User: A phenylalanine stands out near the end of the target's last helix. How does a binder engage it and the surface around it? The target is a carrier domain-containing protein from Synechococcus sp. CBW1004, and the design is a 72-residue minibinder.

Target: MASVISEVLNQRPPTRDANFFQLGGDSLFGTKVMTRLSAQLGLDLPPTLLFIAPTVRTLSEQLETLIDQALAQFEVGR

Starting binder: SRVLTFRLIDENGEKEYEFIVKQNENTGALRYFVKIEDEDGEVETIEFKSKKEFKKVIRELVKEVIASIFNL

The two are predicted to dock like this:
């Protein structure tokens, strides 16, 4: 595995249960965050997702689910 | 070939990642790659042995990107 990939896999995970809004995030900044993530990933991320999944853990679980769905749709769409 | 891509920008590591799934339209076979561009513009492309490894790297990178946005 290339050294860059090894670095990603060996990084210590950050605090996963800190809540975006308890860290000082607000709804306007949260919408901006979700719009950026949607554009980067090419996924339709609803802006409200951050309100129901406001931690690194919960948001990453939602994104992983959406990525899995996109992969499944791609595989079927042969 | 058909392709599906996901991009992630890790500002802390100053890298842009493009995860790519390529399908051979004749055989249907799937291959999984990541293209990595660093802050100096150097590009590296790596092929994963399996879908499992491809997803594992995406999952860990997504966590890092979210944490960076949360400023953690």
């Amino acid at each position: 595995m290339a050294s860059v990939i090894s670095e990603v896999l060996n990084q210590r995970p950050p605090t996963r249960d800190a809540n975006f809004f308890q860290l000082g995030g607000d709804s306007l900044f949260g919408t901006k965050v979700m719009t950026r993530l949607s554009a980067q990933l090419g996924l339709d991320l609803p802006p409200t997702l951050l309100f129901i999944a406001p931690t690194v853990r919960t948001l990453s679980e939602q994104l992983e689910t959406l990525i899995d769905q996109a992969l499944a749709q791609f595989e079927v769409g042969r | 070939s058909r392709v599906l891509t996901f991009r992630l920008i890790d500002e802390n590591g100053e890298k842009e990642y493009e995860f790519i799934v390529k399908q051979n339209e004749n055989t249907g076979a799937l291959r999984y790659f990541v293209k990595i561009e660093d802050e100096d513009g150097e590009v590296e492309t790596i092929e994963f042995k399996s879908k499992k490894e491809f997803k594992k790297v995406i999952r860990e990178l997504v966590k890092e990107v979210i944490a960076s946005i949360f400023n953690l």

Model: The binder's strands gather around that residue, target Phe74, while its helix runs past target Glu64 and Val56 toward Phe20. All structures and binding effects here are computed predictions, not measurements. Each round is compared with the reference, the best design so far.

User: What does Arg59→Phe do in the binder's helix?

Model: Predicted affinity rises, and this becomes the reference. Arginine forms a salt bridge with target Glu64. Phenylalanine gives that up but still lies against Glu64 and also reaches Ile67, suggesting that nonpolar contact is worth more here than the charge pair.

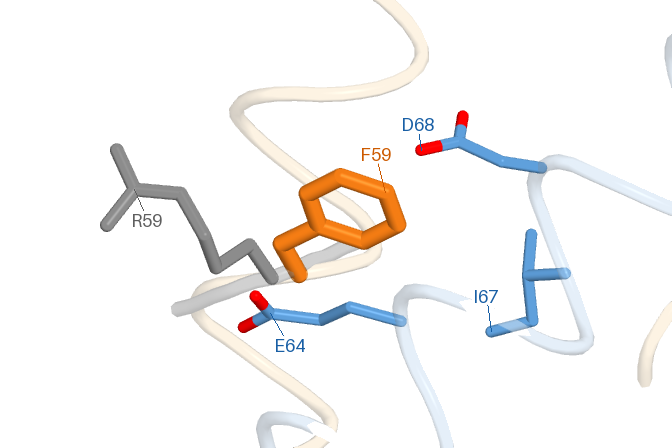
Arg59→Phe beside target Glu64, Ile67 and Asp68, with the old side chain gray, the new one orange and target residues blue. Each close-up shows one of several predicted models, with close polar atoms joined by dashes; the text follows the consensus of the predictions, so the two can differ.

User: And Arg7→Asn, in the first strand?

Model: Computed binding goes down. Arginine rests on target Gln40 and shares a backbone hydrogen bond with it, whereas asparagine only grazes it. Binder Ile9 gains such a bond, so the contacts explain the drop only partly.

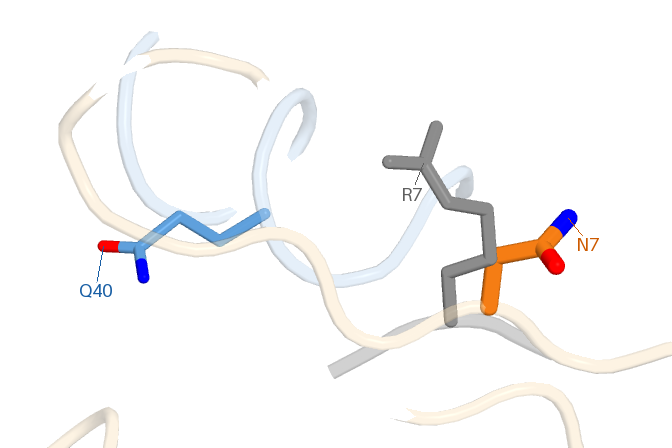
Arg7→Asn near target Gln40.

User: What about Glu11→Ala, in the following loop?

Model: Predicted affinity holds about level, and the reference stays. The salt bridge to target Arg36 disappears, so that pairing seems dispensable.

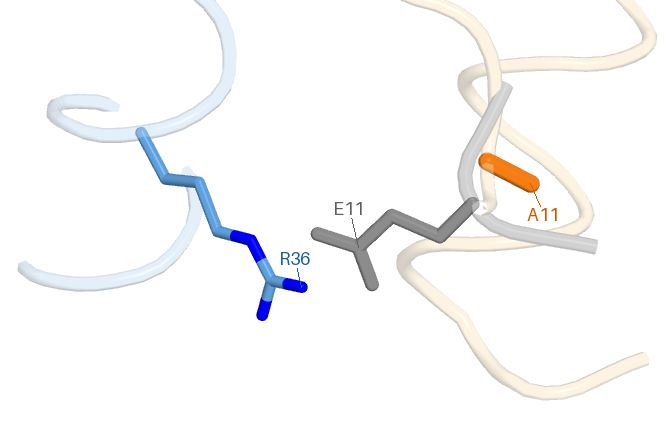
Glu11→Ala near target Arg36.

User: Suppose Phe6→Tyr, Arg7→Phe, Glu11→Asn and helix mutation Glu64→Met come together.

Model: The set is computed to be unfavorable. Strand residue 6 keeps target Ile67 but trades Ala70 and Leu71 for Leu41. Phe7 retains only the backbone bond to target Gln40, Asn11 loses the Arg36 salt bridge, and Met64 picks up Gln11. No single mutation can be blamed.

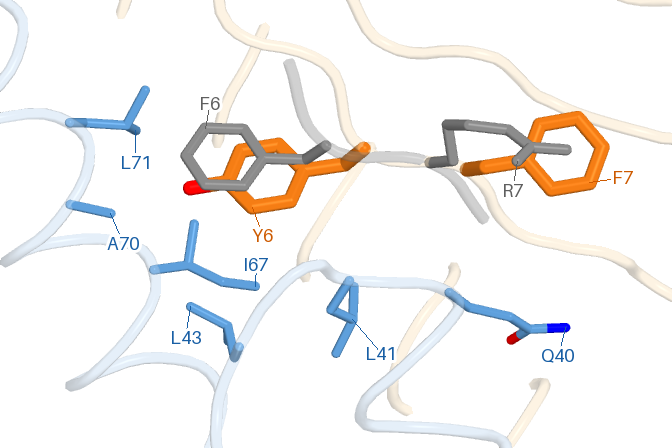
Phe6→Tyr and Arg7→Phe among target Gln40, Leu41, Ile67, Ala70 and Leu71.

User: How do Lys55→Arg, Val62→Met, Ile69→Ala and Phe70→Met fare along the helix?

Model: Computed binding goes up, and all four enter the reference. Arg55 preserves the salt bridge to target Asp68. Met62 keeps target Leu63 and trades Ser60 for Leu41 and Glu64. Ala69 exchanges target Val33 for Arg36, and Met70 covers less than phenylalanine did, retaining Phe20, Thr55 and Leu59. The backbone bond to target Gln40 shifts from binder Arg7 to Ile9. The helix may sit better overall, but the credit belongs to the group.

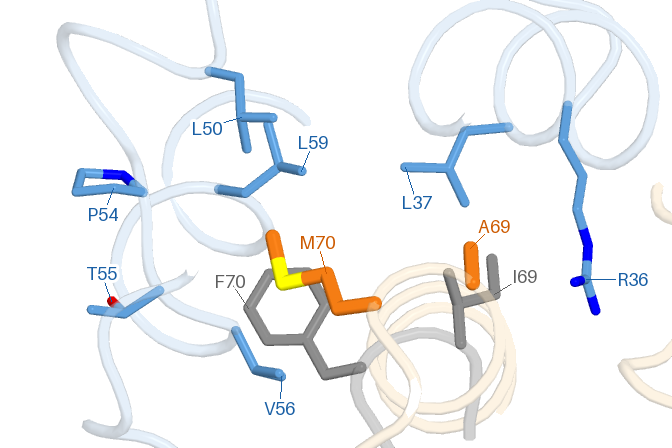
Phe70→Met and Ile69→Ala near target Arg36, Leu37, Thr55 and Leu59.

User: What comes of Leu8→Phe, Tyr17→Gln, Thr27→Gln and Leu72→Ile?

Model: This design is inferior by the score. Phe8 still meets target Leu41, but Gln17, in the second strand, loses Val4, and loop residue Gln27 makes no lasting contact. At the binder's tip, Ile72 leaves target Ala18 and Leu23 for Arg36. Lost nonpolar contact could account for the decline.

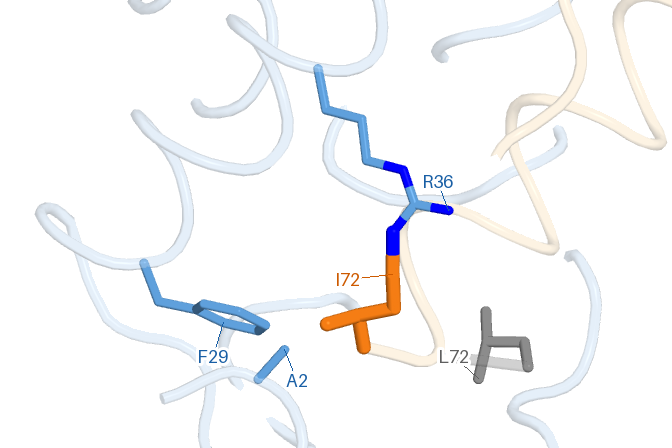
Leu72→Ile with target Ala2, Phe29 and Arg36, the old binder overlaid on the new pose.

User: Does Val3→Met matter in the first strand?

Model: Computed binding is essentially unchanged, so valine stays. Both side chains merely brush target Phe74, and the extra length finds little to hold.

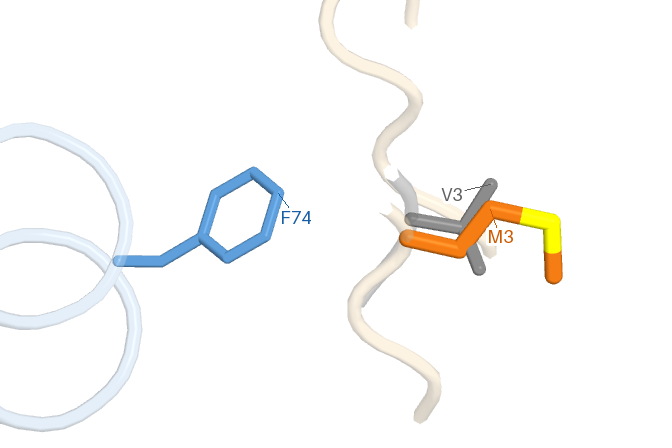
Val3→Met near target Phe74.

User: What about Arg2→Trp, Leu4→Thr, Tyr17→Ile and Phe59→Tyr?

Model: Predicted affinity falls sharply. Trp2 loses arginine's hydrogen bond to the backbone of target Phe74 and lies across Ala70, Leu71 and Phe74. Thr4 leaves the latter two, and binder Phe6 loses its usual partners, suggesting a displaced strand. Ile17 loses target Val4, while Tyr59 swaps Ile67 contact for a hydrogen bond to Asp68. Their separate effects are unresolved.

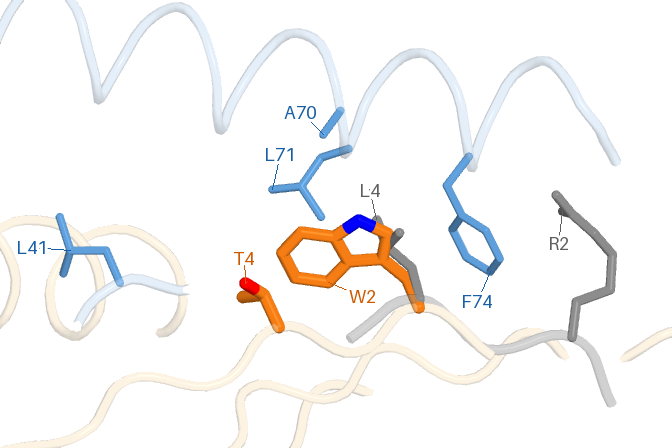
Arg2→Trp and Leu4→Thr with target Leu41, Ala70, Leu71 and Phe74, the old binder overlaid on the new pose.

User: And Phe59→His alone?

Model: It is computed to be unfavorable. The smaller, more polar ring keeps target Glu64 but loses Ile67. Arginine also misses Ile67, which supports the idea that this position benefits from reaching it.

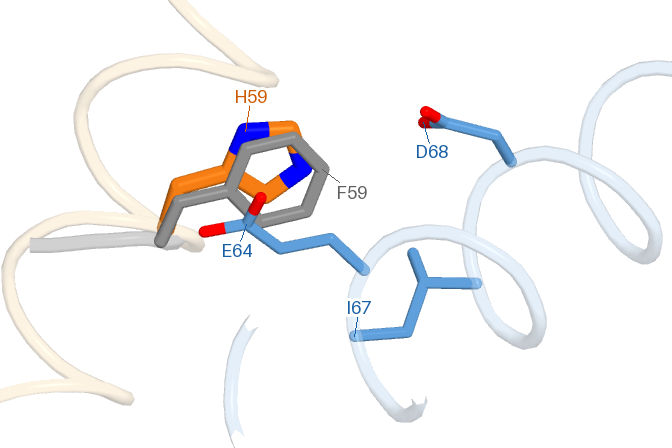
Phe59→His beside target Glu64, Ile67 and Asp68.

User: What happens with Lys63→Glu in the helix?

Model: The design is superior by the score and becomes the reference. Lysine pairs with target Glu64 but lies against the positive Arg16. Glutamate forms a salt bridge with Arg16 and touches Val56. Complementing Arg16 apparently outweighs having a like charge near Glu64.

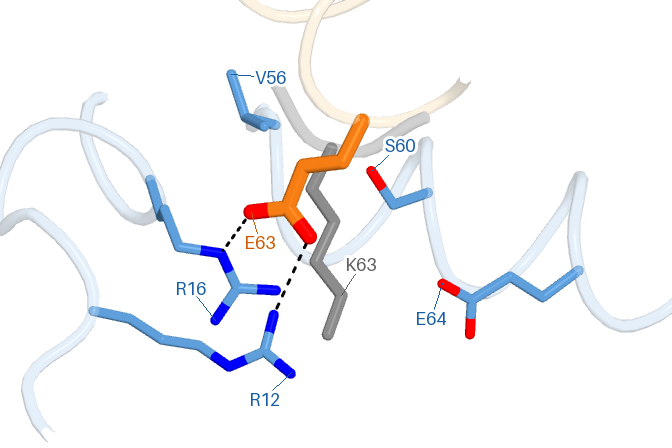
Lys63→Glu among target Arg12, Arg16, Val56, Ser60 and Glu64.

User: How about nearby Glu60→Asp?

Model: Predicted affinity scarcely moves, and glutamate remains. Neither acid holds a steady contact with the target, so shortening it changes little.

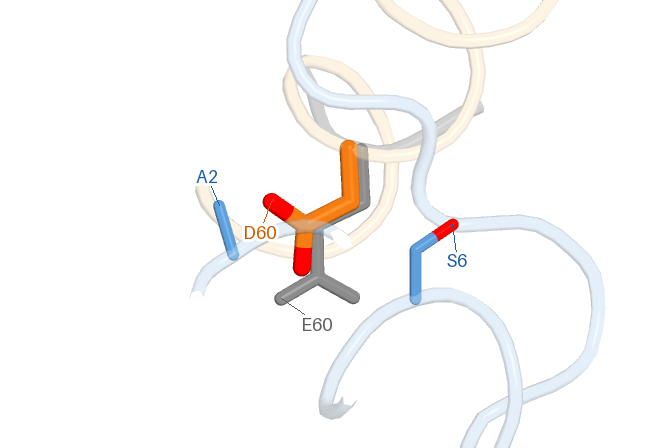
Glu60→Asp with target Ala2 and Ser6.

User: Take Arg7→Lys, Gln23→Phe, Glu25→Tyr and Ile66→Leu together.

Model: Computed binding goes down. Lys7 gains a backbone bond to target Gln40 as binder Ile9 and Asp10 each lose one. Strand residue Phe23 adds target Arg78 to Phe74, while Tyr25 in the loop finds no partner. Helix residue Leu66 loses target Val56. Any of these shifts could contribute.

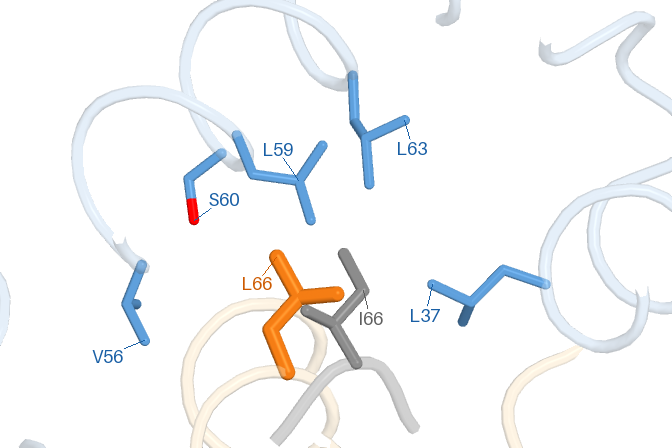
Ile66→Leu among target Leu37, Val56, Leu59, Ser60 and Leu63.

User: What does Arg7→Thr do?

Model: The mutation is computed to be neutral and is not kept. In this reference, arginine only skims target Gln40, Leu41 and Gly42, as does threonine. Unlike in the asparagine round, position 7 has no backbone bond to lose.

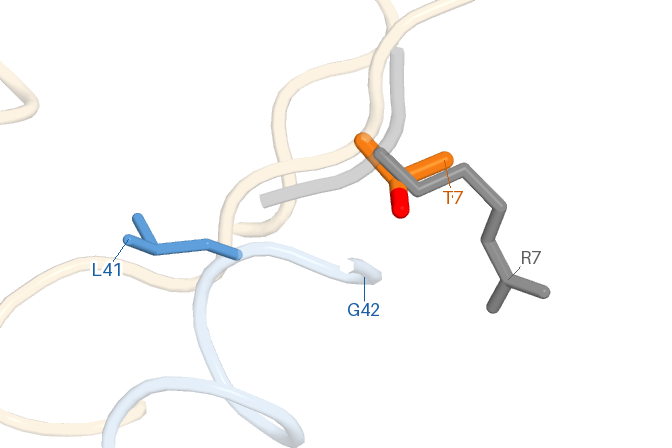
Arg7→Thr near target Leu41 and Gly42.

User: And Leu4→Ile, in the same strand?

Model: The two are about equal by the score, so leucine stays. Isoleucine keeps target Phe74 and exchanges Leu71 for Ala70. Either aliphatic shape seems to suit this patch.

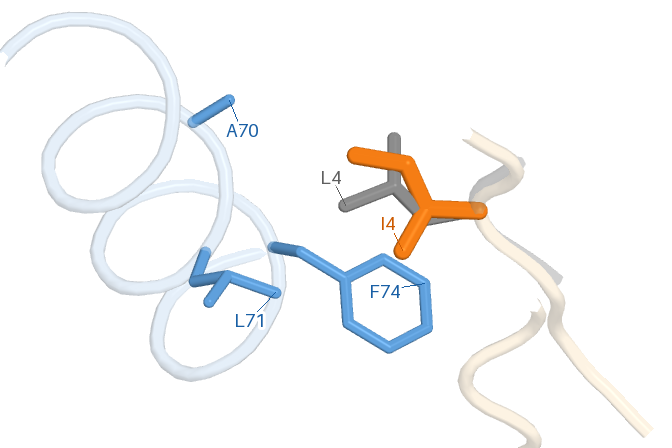
Leu4→Ile beside target Ala70, Leu71 and Phe74.

User: What about Val21→Trp in the second strand?

Model: Predicted affinity falls steeply. Valine touches just target Phe74, whereas tryptophan spreads over Ala70 and Leu71 too. Binder Leu4 then loses target Leu71 and Phe74, and binder Phe6 loses Ala70. The bulky ring probably crowds out its own neighbors.

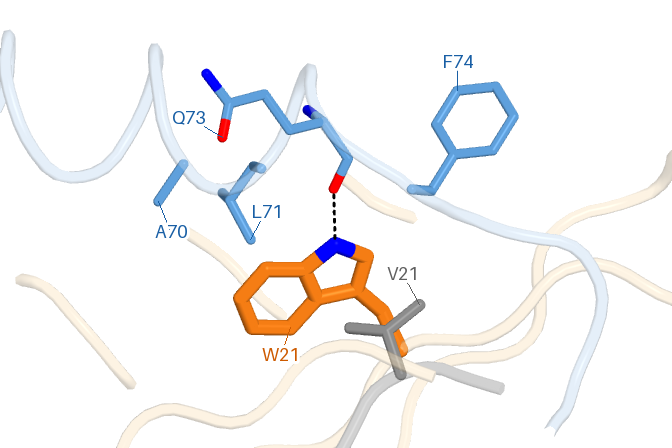
Val21→Trp with target Ala70, Leu71, Gln73 and Phe74.

User: And Gln23→Asn, further along that strand?

Model: Computed binding stays much the same, as does the reference. The shorter amide draws back from target Phe74, while binder Gly28 gains a backbone hydrogen bond to Arg78, perhaps compensating.

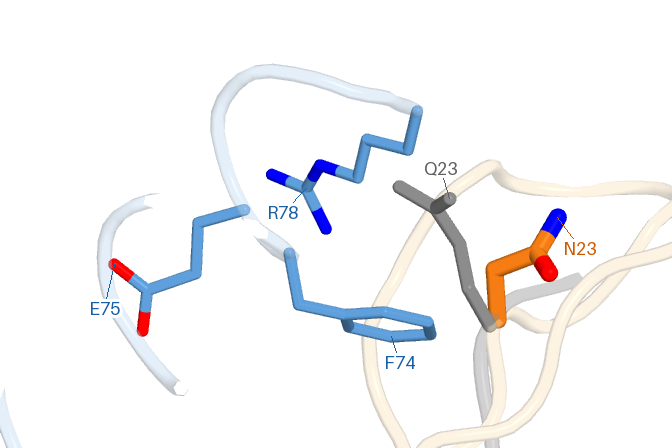
Gln23→Asn near target Phe74, Glu75 and Arg78.

User: What follows from Leu4→Arg, Tyr32→Leu, Arg55→His and Met70→Tyr?

Model: The combination is computed to be strongly unfavorable, and no reliable pose emerges, so the new contacts are unknown. In the reference, Leu4 covers target Leu71 and Phe74, Tyr32 on the third strand grazes Glu75, Arg55 pairs with Asp68, and Met70 rests on Phe20. Putting a charge on the nonpolar patch and removing the arginine's salt bridge are plausible, unproven causes.

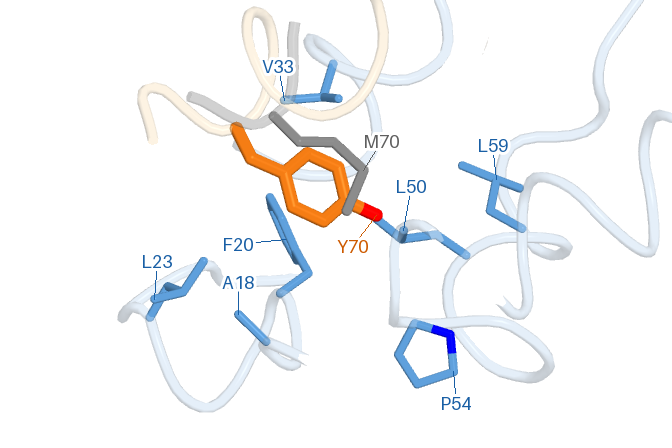
Met70→Tyr with target Phe20, Leu23, Leu50 and Leu59.

User: What about Leu4→Ala, Ile9→Ser, Phe59→Tyr and Ala67→Gly?

Model: Predicted affinity falls. Ala4 loses target Leu71, Ser9 keeps a backbone bond but no longer rests on Gln40, and helix residue Gly67 nearly leaves Val56. Tyr59 retains target Ile67 and hydrogen-bonds to Asp68. Trimming three side chains may cost too much packing, though tyrosine's own effect is not isolated.

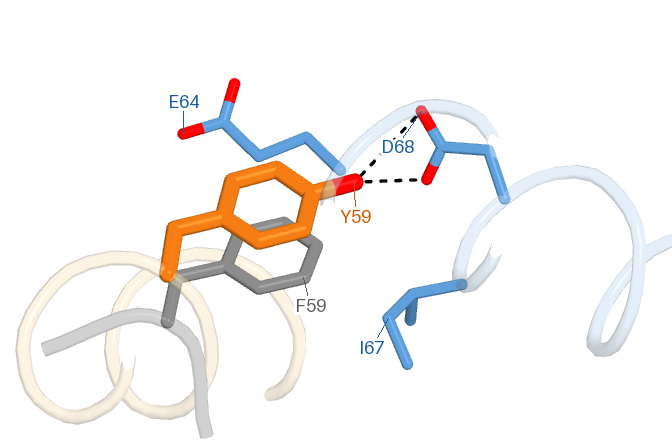
Phe59→Tyr beside target Glu64, Ile67 and Asp68.

User: Which design comes out best overall?

Model: The reference from the Lys63→Glu round, which also carries Lys55→Arg, Arg59→Phe, Val62→Met, Ile69→Ala and Phe70→Met. Its predicted binding is far above the starting design's, and its interface is modelled with confidence.

Final binder: SRVLTFRLIDENGEKEYEFIVKQNENTGALRYFVKIEDEDGEVETIEFKSKKEFRKVIFELMEEVIASAMNL

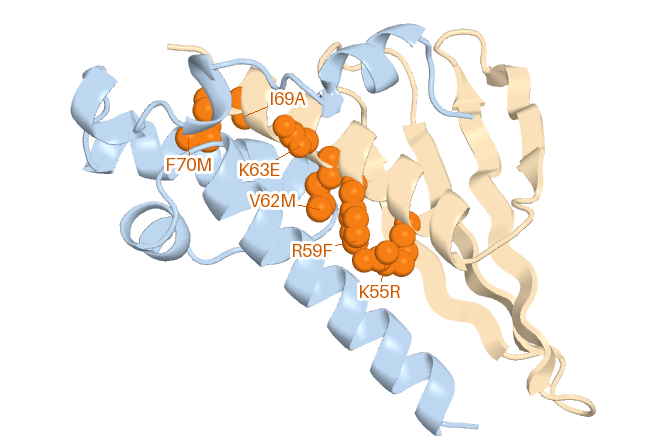
The final complex, target pale blue and binder pale orange, with side chains that differ from the start as orange spheres.

User: So what does this target want from a binder?

Model: The predictions favor a fitted nonpolar surface over target Ile67, Ala70, Leu71 and Phe74: leucine or isoleucine at binder position 4, phenylalanine at 6 and compact valine at 21. Binder Arg2 and Ile9 add hydrogen bonds to target Phe74 and Gln40.

Along the helix, they favor phenylalanine at 59, reaching target Ile67, and glutamate at 63, facing Arg16. Binder Arg55 pairs with target Asp68, while Met62, Ile66, Ala69 and Met70 cover the nonpolar stretch from Leu41 to Phe20, although their individual contributions are untested. Binder positions 3, 11, 23 and 60 tolerate the single mutations tried.

The predictions argue against tryptophan at 21, histidine or arginine at 59, lysine at 63 and asparagine at 7. Small or polar residues at 4 are also suspect, though they appear only alongside other mutations.